An aspartate sits partway along a helix of the target, a negative charge set among glutamines and aromatic rings, with a short strand near the amino terminus close by. The target is a type II toxin-antitoxin system mRNA interferase toxin of the RelE/StbE family from Turicimonas, and the binder is an antibody Fv. The structures and binding effects described here, however plausible, are computed and not measured.

The target sequence is: MLNLEITNSFKKDLKTCRRRNLDIQKLDYVFQKLLQEEDVSLFKDHALIGNWINHRELHIQSDWLLIYIKTSESIIAVRTGSHADLFETQHH

The starting design is: VH: QVQLVQSGAEVKKPGSSVKVSCKASGYTFTEFLISWVRQAPGQGLEYLGIIGPRGGLTNYNEKFKGRVTITADKSTSTAYMELSSLRSEDTAVYYCARTEPLSLGDREVPDVWGQGTMVTVSS VL: DVVMTQSPLSLPVTLGQPASISCRSSQSVNKNSLNVEFYWFQQRPGQSPRRLIYKISNRDSGVPDRFSGSGSGTDFTLKISRVEAEDVGVYYCMQRFLWQYTFGQGTKLEIK

Here is the predicted structure of the unmutated complex.
Amino acid sequence: MLNLEITNSFKKDLKTCRRRNLDIQKLDYVFQKLLQEEDVSLFKDHALIGNWINHRELHIQSDWLLIYIKTSESIIAVRTGSHADLFETQHH
Amino acid sequence: QVQLVQSGAEVKKPGSSVKVSCKASGYTFTEFLISWVRQAPGQGLEYLGIIGPRGGLTNYNEKFKGRVTITADKSTSTAYMELSSLRSEDTAVYYCARTEPLSLGDREVPDVWGQGTMVTVSS
Amino acid sequence: DVVMTQSPLSLPVTLGQPASISCRSSQSVNKNSLNVEFYWFQQRPGQSPRRLIYKISNRDSGVPDRFSGSGSGTDFTLKISRVEAEDVGVYYCMQRFLWQYTFGQGTKLEIK
Repeated sequence: MLNLEITNSFKKDLKTCRRRNLDIQKLDYVFQKLLQEEDVSLFKDHALIGNWINHRELHIQSDWLLIYIKTSESIIAVRTGSHADLFETQHH
Repeated sequence: QVQLVQSGAEVKKPGSSVKVSCKASGYTFTEFLISWVRQAPGQGLEYLGIIGPRGGLTNYNEKFKGRVTITADKSTSTAYMELSSLRSEDTAVYYCARTEPLSLGDREVPDVWGQGTMVTVSS
Repeated sequence: DVVMTQSPLSLPVTLGQPASISCRSSQSVNKNSLNVEFYWFQQRPGQSPRRLIYKISNRDSGVPDRFSGSGSGTDFTLKISRVEAEDVGVYYCMQRFLWQYTFGQGTKLEIK
């Protein structure tokens, strides 16, 4: 069974998801599937390219994405949120 | 006041089924998971399964997969656990408990348990 | 499957003396891993279980500071610095892996 690791960016994204009343129980369920190395193709899981090389993306639901890295030992949750949140620049 | 109130004691014959209810009050039912745990007389605690009431997603202890079904009714804030093909070793107190989804942080959420439901399986 | 092994299973203690309960997991808890959580529960006679410690060492609200949890890897400990009469009951360790839970066998604490 894989380990779960998260980034500081993911922690910030998670707070935003909670404020938007997104179903965190569904995020937990997706993590369970990933960590047990079960089939996640139903979530439209796929590899990313370019600046996101070695990252994967899946859809928790319509307009709710998870970006993660899978290693031999871990799932690293990198970002989560809407397409706009994840792929539009916010400079702070 | 946050509460989980379970249905009353039941006496069942082997081979039958039992369905225990767990009614939540004092909090938003869909924000938390409901887990089910049992305790045979004089024995330890044993996990059965869990439900996310908002989406109805479930996970079961593999030992009971195929015999246990957990459901939730959002309109009545009630979770249910059904155990089929009952055997004498299923005699136990069955508890529901409120569980936080994986928080990924340092948050503390108060632990809440139902009062327990005694299920006796005898011929 | 994860196995949680508690020691001792029976713990008679003199009032005012310390008590220590050990729990060993068959699956290591990596300190950098966030999907595995470790808990201690108390069950007083005739009552539902009550969570005492979450995430190895954090006391729940209303839990006296004489209770402490520690450990890492596969080895975890619940300590009571001075046992009081109200501490009688059964203590369970529990490992949570996401939506999977595994309890230890329990340790019955009694006043001798």

Binder residues are marked HC for the heavy chain or LC for the light chain, and unmarked residues belong to the target. Numbering runs sequentially along each chain and follows no antibody scheme.

The aspartate is D28. In the starting design, which serves as the first lead, it takes a hydrogen bond from the backbone of HC L102 and lies against LC W99. The first two heavy-chain loops gather around Q25, while the first light-chain loop pairs backbone to backbone with the strand at L4.

The first trial replaces L with F at HC position 57, and as long as this replacement is included, the binder is predicted to underperform the current lead. The leucine rests against K26 and Y29. The phenylalanine variant cannot be placed reliably on the target, so a poor fit for the rigid ring is only a conjecture.

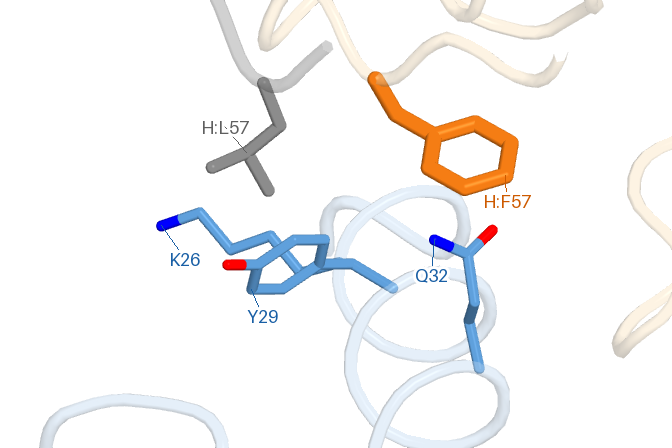
L to F at HC position 57 is shown near K26, Y29 and Q32, with the old side chain in gray, the new one in orange and target residues in blue. Dashes in these pictures mark polar contacts in a single prediction; the text goes by what most predictions agree on, which may be fewer bonds.

The variant with G to L at HC position 55 loses heavily to the current lead on predicted affinity. The glycine only grazes D23, and the leucine variant yields no dependable bound structure. Glycine allows tight turns and close approaches, either of which a branched side chain might prevent.

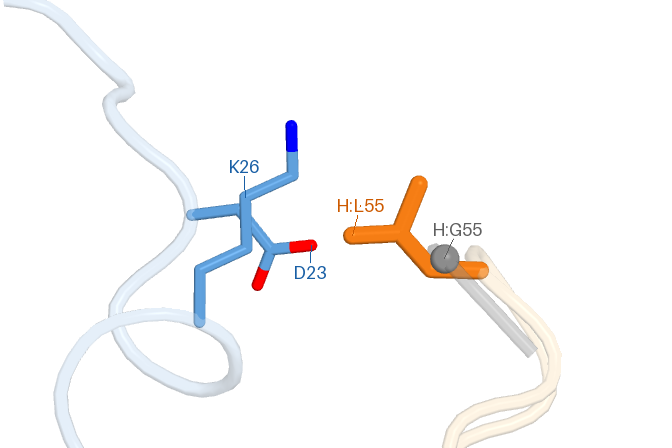
G to L at HC position 55 is shown with D23 and K26.

Introducing G to R at the same position also lowers predicted affinity sharply. Arginine could in principle pair with D23, but again the model settles on no trustworthy arrangement. Since oily and charged side chains fare alike, the likelier obstacle is space or backbone shape.

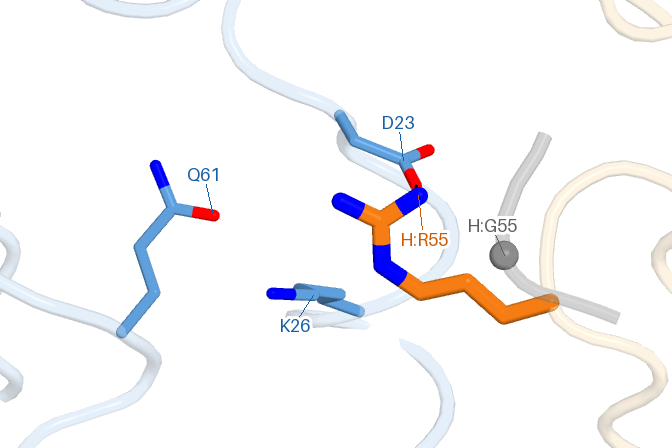
G to R at HC position 55 is shown with D23, K26 and Q61.

With F to H at HC position 32 and N to Y at HC position 59 both included, the binder is expected to outbind the current lead, and both are carried forward. HC position 32 just brushes Q25 before and after. At HC position 59, a hydrogen bond to Q32 gives way to ring packing, which offers the glutamine a broader surface. Elsewhere, HC S103 gains backbone and side-chain hydrogen bonds to D28 and meets F31. Neither replacement can be credited alone.

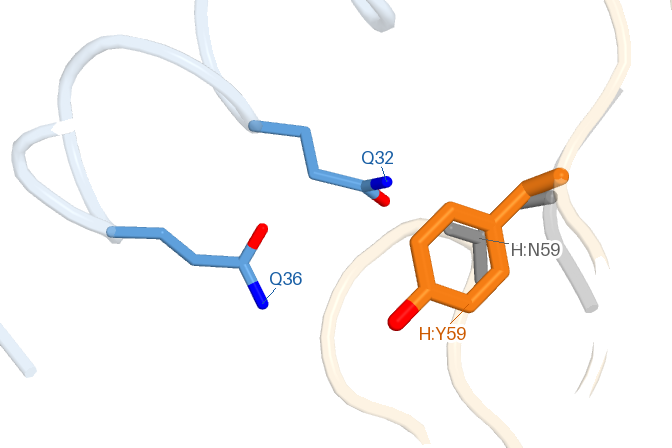
N to Y at HC position 59 is shown with Q32 and Q36.

The next trial combines Y to N at HC position 59, S to Y at HC position 103 and Q to L at LC position 27, and the variant loses to the current lead on modelled affinity. HC N59 recovers its hydrogen bond to Q32, while LC position 27 lets go of M1. HC Y103 spreads over L4, L14, L27 and F31 and still hydrogen-bonds to D28, but the backbone bonds from HC positions 102 and 103 to that aspartate disappear. Wider packing may be poor compensation for those bonds, although the other replacements could be responsible.

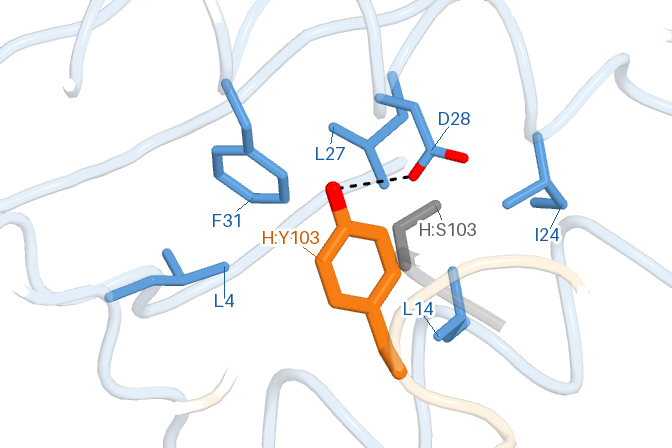
S to Y at HC position 103 is shown with L4, L14, I24, L27, D28 and F31.

Introducing L to F at HC position 33, L to W at HC position 57 and L to F at HC position 104 lowers computed affinity. HC F33 adds D28 to the existing contact with Q25, but HC W57 keeps Y29 while losing K26, and HC F104 keeps R18 while losing I24. The light chain also sheds contacts with Q25, Q32 and L35, as though the added rings together hold the partners apart.

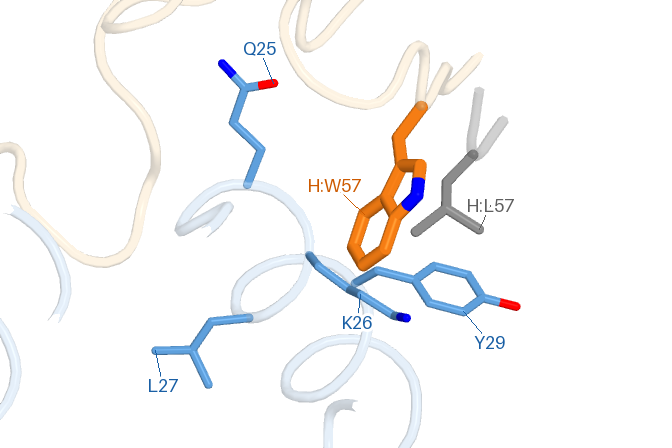
L to W at HC position 57 is shown with Q25, K26, L27 and Y29.

As long as it carries S to T at LC position 33 and W to L at LC position 99, the binder is predicted to fall far short of the current lead. The threonine settles against L4, which the serine only skims. The tryptophan, however, spans Q25, D28, Y29 and Q32 and hydrogen-bonds to D28, whereas the leucine scarcely reaches Q32. Backbone bonds from HC T30 to Q25 and from LC L34 to L4 also vanish. Removing the indole, both a broad surface and a hydrogen-bond donor, is the likelier cause, though the trial does not isolate it.

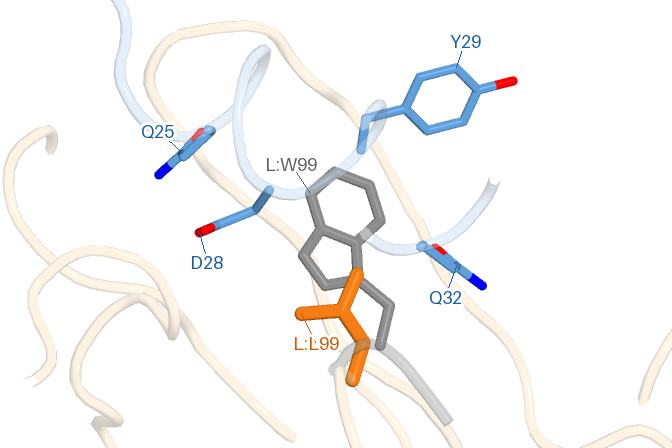
W to L at LC position 99 is shown with Q25, D28, Y29 and Q32.

The variant with R to E at HC position 107 wins on predicted affinity and becomes the current lead. Neither side chain holds a steady contact with the target here, and HC S103 loses its grip on D28 and F31, so the contacts do not explain the gain. A negative charge may simply be better suited to the basic stretch from R18 to R20.

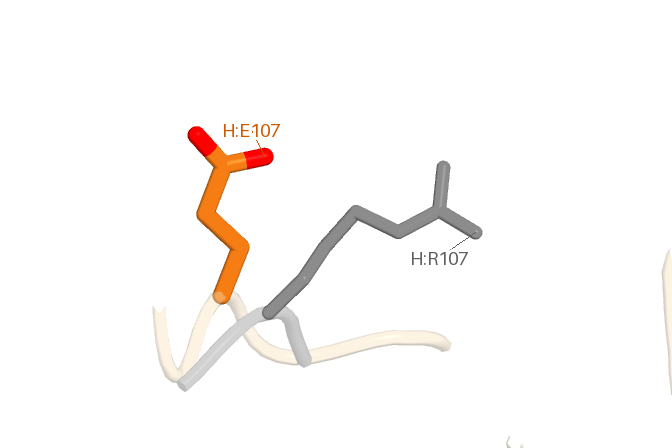
R to E at HC position 107 is shown, with no target residue near enough to draw.

Introducing N to A at LC position 35 leaves predicted affinity about the same, and the current lead stays. Alanine keeps the contact with L4 but gives up L35 and the hydrogen bonds to the backbone of L2 and L4, while LC F97 picks up L35. An amide must shed water to make such bonds, which may be why they appear to be worth little on balance.

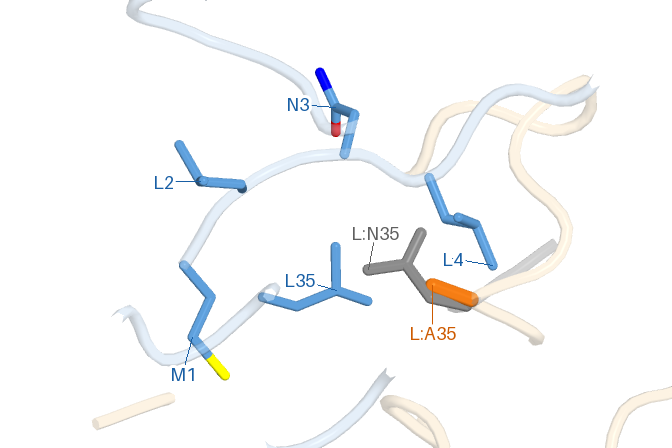
N to A at LC position 35 is shown with M1, L2, N3, L4 and L35.

With P to M at HC position 101 included, the binder is expected to underperform the current lead. Proline lies at the edge of contact with I24, Q25 and D28. Methionine presses against I24 and Q25, but LC W99 loses its own contact with Q25. That exchange, or the greater freedom of a loop without proline, may offset the new packing in this setting.

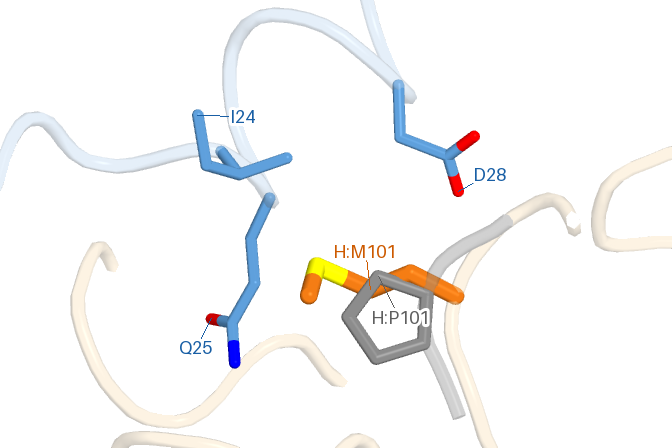
P to M at HC position 101 is shown with I24, Q25 and D28.

The variant with L to A at LC position 98 roughly ties with the current lead on computed affinity and is not adopted. Leucine covers F31, Q32 and L35, whereas alanine reaches only Q32, and LC W99 loses both its contact with Q25 and its hydrogen bond to D28. The contacts do not show why these losses cost so little.

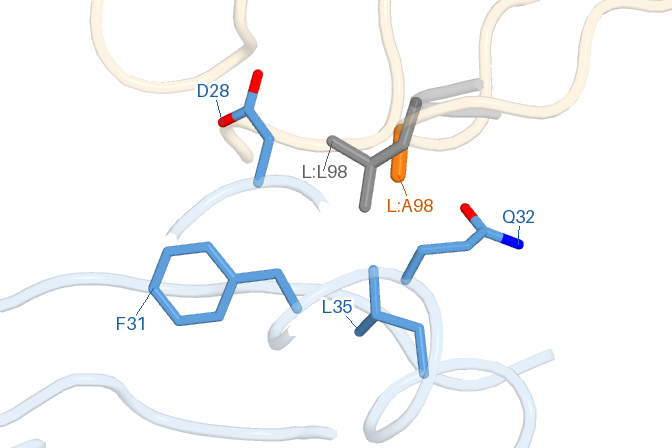
L to A at LC position 98 is shown with D28, F31, Q32 and L35.

Introducing P to M at HC position 101, S to V at HC position 103 and L to A at LC position 98 together raises predicted affinity greatly, and all three pass into the current lead. Where the serine merely grazes R18, HC V103 lies against L14 and F31 and bonds through its backbone to D28. HC M101 now covers I24, Q25 and D28, and LC A98 keeps Q32 and L35 while leaving F31. New hydrogen bonds link HC H32 to Q25 and HC R54 to L22, although HC L104 and LC W99 lose some contacts.

Valine may be taking over the nonpolar surface of F31 that the light-chain leucine vacates. The other two replacements bring no gain singly, but valine is not tried alone, so its own effect cannot be separated from cooperation among them.

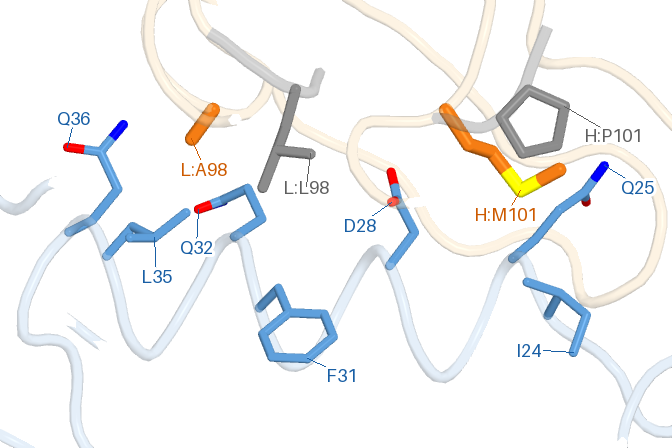
L to A at LC position 98 and P to M at HC position 101 are shown with I24, Q25, D28, F31, Q32, L35 and Q36.

With N to A at LC position 35 included in this new setting, the binder is predicted to outbind the current lead, and the replacement is kept. The asparagine here bonds to the backbone of L2 but no longer to L4. Alanine gives up that bond and the contact with N3 while retaining L4 and L35, and LC N30 switches from resting on N3 to hydrogen-bonding with it. A partly satisfied amide is plausibly a poorer neighbour for these leucines than a methyl group, which could explain the difference from the earlier tie.

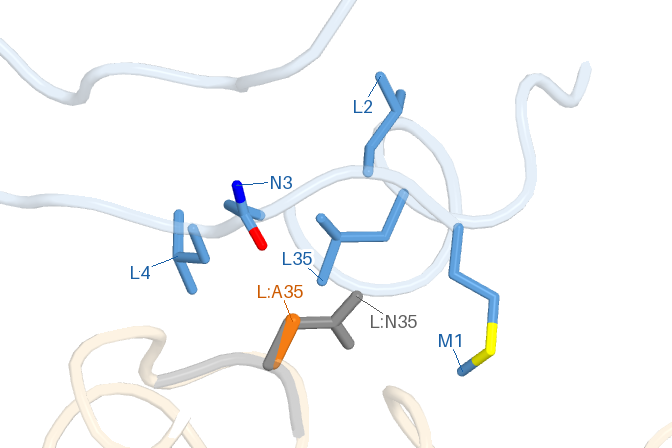
N to A at LC position 35 is shown beside M1, L2, N3, L4 and L35.

The variant with Y to F at HC position 59 and L to I at LC position 34 is about level on modelled affinity, so the current lead stands. Without the hydroxyl, the ring keeps Q32 but loses its packing and hydrogen bond with Q36. Isoleucine preserves the leucine's backbone pairing with L4 and its contacts with L4 and I6. The bond to Q36 thus seems dispensable, unless the two replacements offset each other.

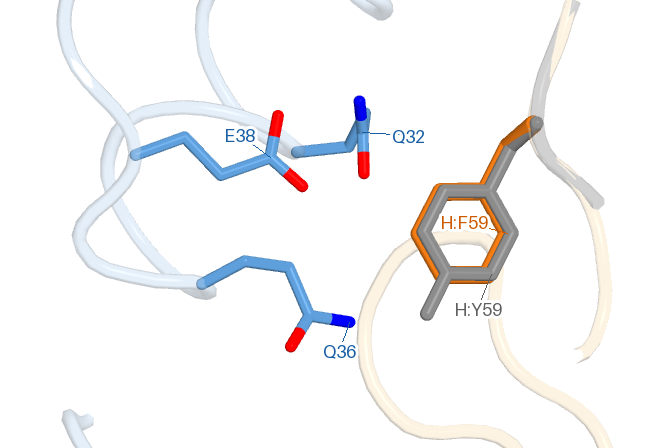
Y to F at HC position 59 is shown with Q32, Q36 and E38.

Introducing V to E at HC position 103 lowers expected affinity. Valine touches F31 and bonds through its backbone to D28, whereas glutamate finds no lasting contact. HC L102 and HC L104 move onto F31, but HC H32 loses its bond to Q25, and a salt bridge that HC E107 makes with R18 in the current lead is broken. A carboxylate is probably unwelcome between an aromatic ring and another acid.

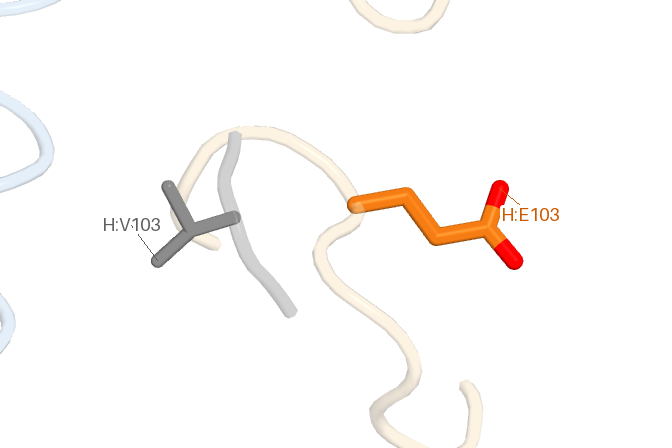
V to E at HC position 103 is shown with the old binder laid onto the new pose and no target residue near enough to draw.

With M to P at HC position 101, the binder is predicted to track the current lead closely, and methionine stays. Proline retains D28 but gives up I24 and Q25, while HC L104 takes up I24 and LC W99 regains a backbone bond to Q32. Neighbours appear able to compensate, suggesting that methionine is not needed to sustain the earlier large gain.

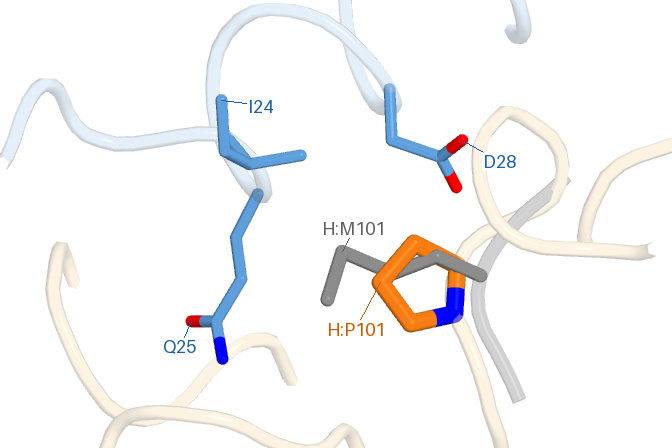
M to P at HC position 101 is shown with I24, Q25 and D28.

The variant with W to R at LC position 99 loses to the current lead on predicted affinity. Arginine keeps Y29 and Q32, bonds to the backbone of Q25 and replaces the tryptophan's hydrogen bond to D28 with a salt bridge. Yet HC L102 stops packing against D28, HC V103 loses its backbone bond there, and HC L104 leaves R18. The salt bridge seems to come at the expense of the heavy-chain loop that shares the same aspartate.

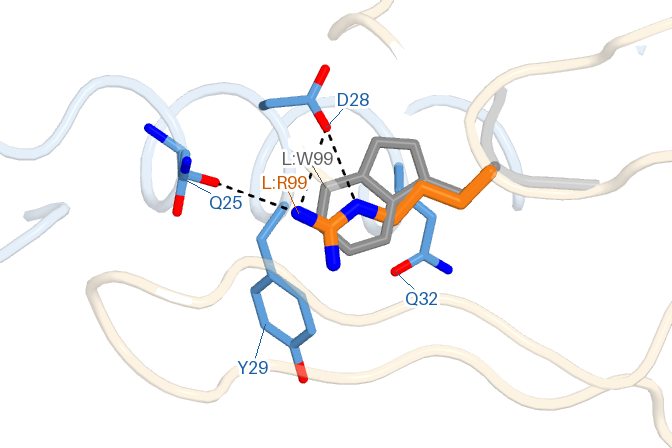
W to R at LC position 99 is shown with Q25, D28, Y29 and Q32.

The best design overall carries HC H32, HC Y59, HC M101, HC V103, HC E107, LC A35 and LC A98. Its interface is modelled with confidence, and it is predicted to bind far better than the starting design.

Its sequence is: VH: QVQLVQSGAEVKKPGSSVKVSCKASGYTFTEHLISWVRQAPGQGLEYLGIIGPRGGLTYYNEKFKGRVTITADKSTSTAYMELSSLRSEDTAVYYCARTEMLVLGDEEVPDVWGQGTMVTVSS VL: DVVMTQSPLSLPVTLGQPASISCRSSQSVNKNSLAVEFYWFQQRPGQSPRRLIYKISNRDSGVPDRFSGSGSGTDFTLKISRVEAEDVGVYYCMQRFAWQYTFGQGTKLEIK

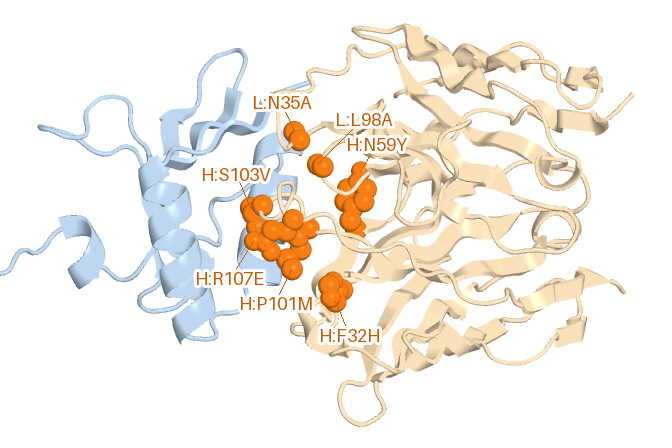
The whole final complex is shown with the target in pale blue, the binder in pale orange and the side chains that differ from the start as orange spheres.

The predictions favor a binder that surrounds D28 with neutral hydrogen-bond donors: the backbone at HC positions 102 and 103, and a tryptophan at LC position 99 that also covers Y29 and Q32. They favor a compact nonpolar side chain against F31 at HC position 103, in combination with alanine at LC position 98, and in that setting alanine at LC position 35 beside L4 and L35. Glutamate is preferred to arginine at HC position 107, within reach of R18. The best-ranked designs also keep an aromatic ring on Q32 at HC position 59 and an aliphatic residue paired with the strand at LC position 34, and they accept either methionine or proline at HC position 101.

The predictions argue for keeping glycine at HC position 55 and leucine at HC position 57. They argue against an acid at HC position 103, against leucine or arginine in place of the tryptophan, and against adding large rings where their new contacts displace existing ones.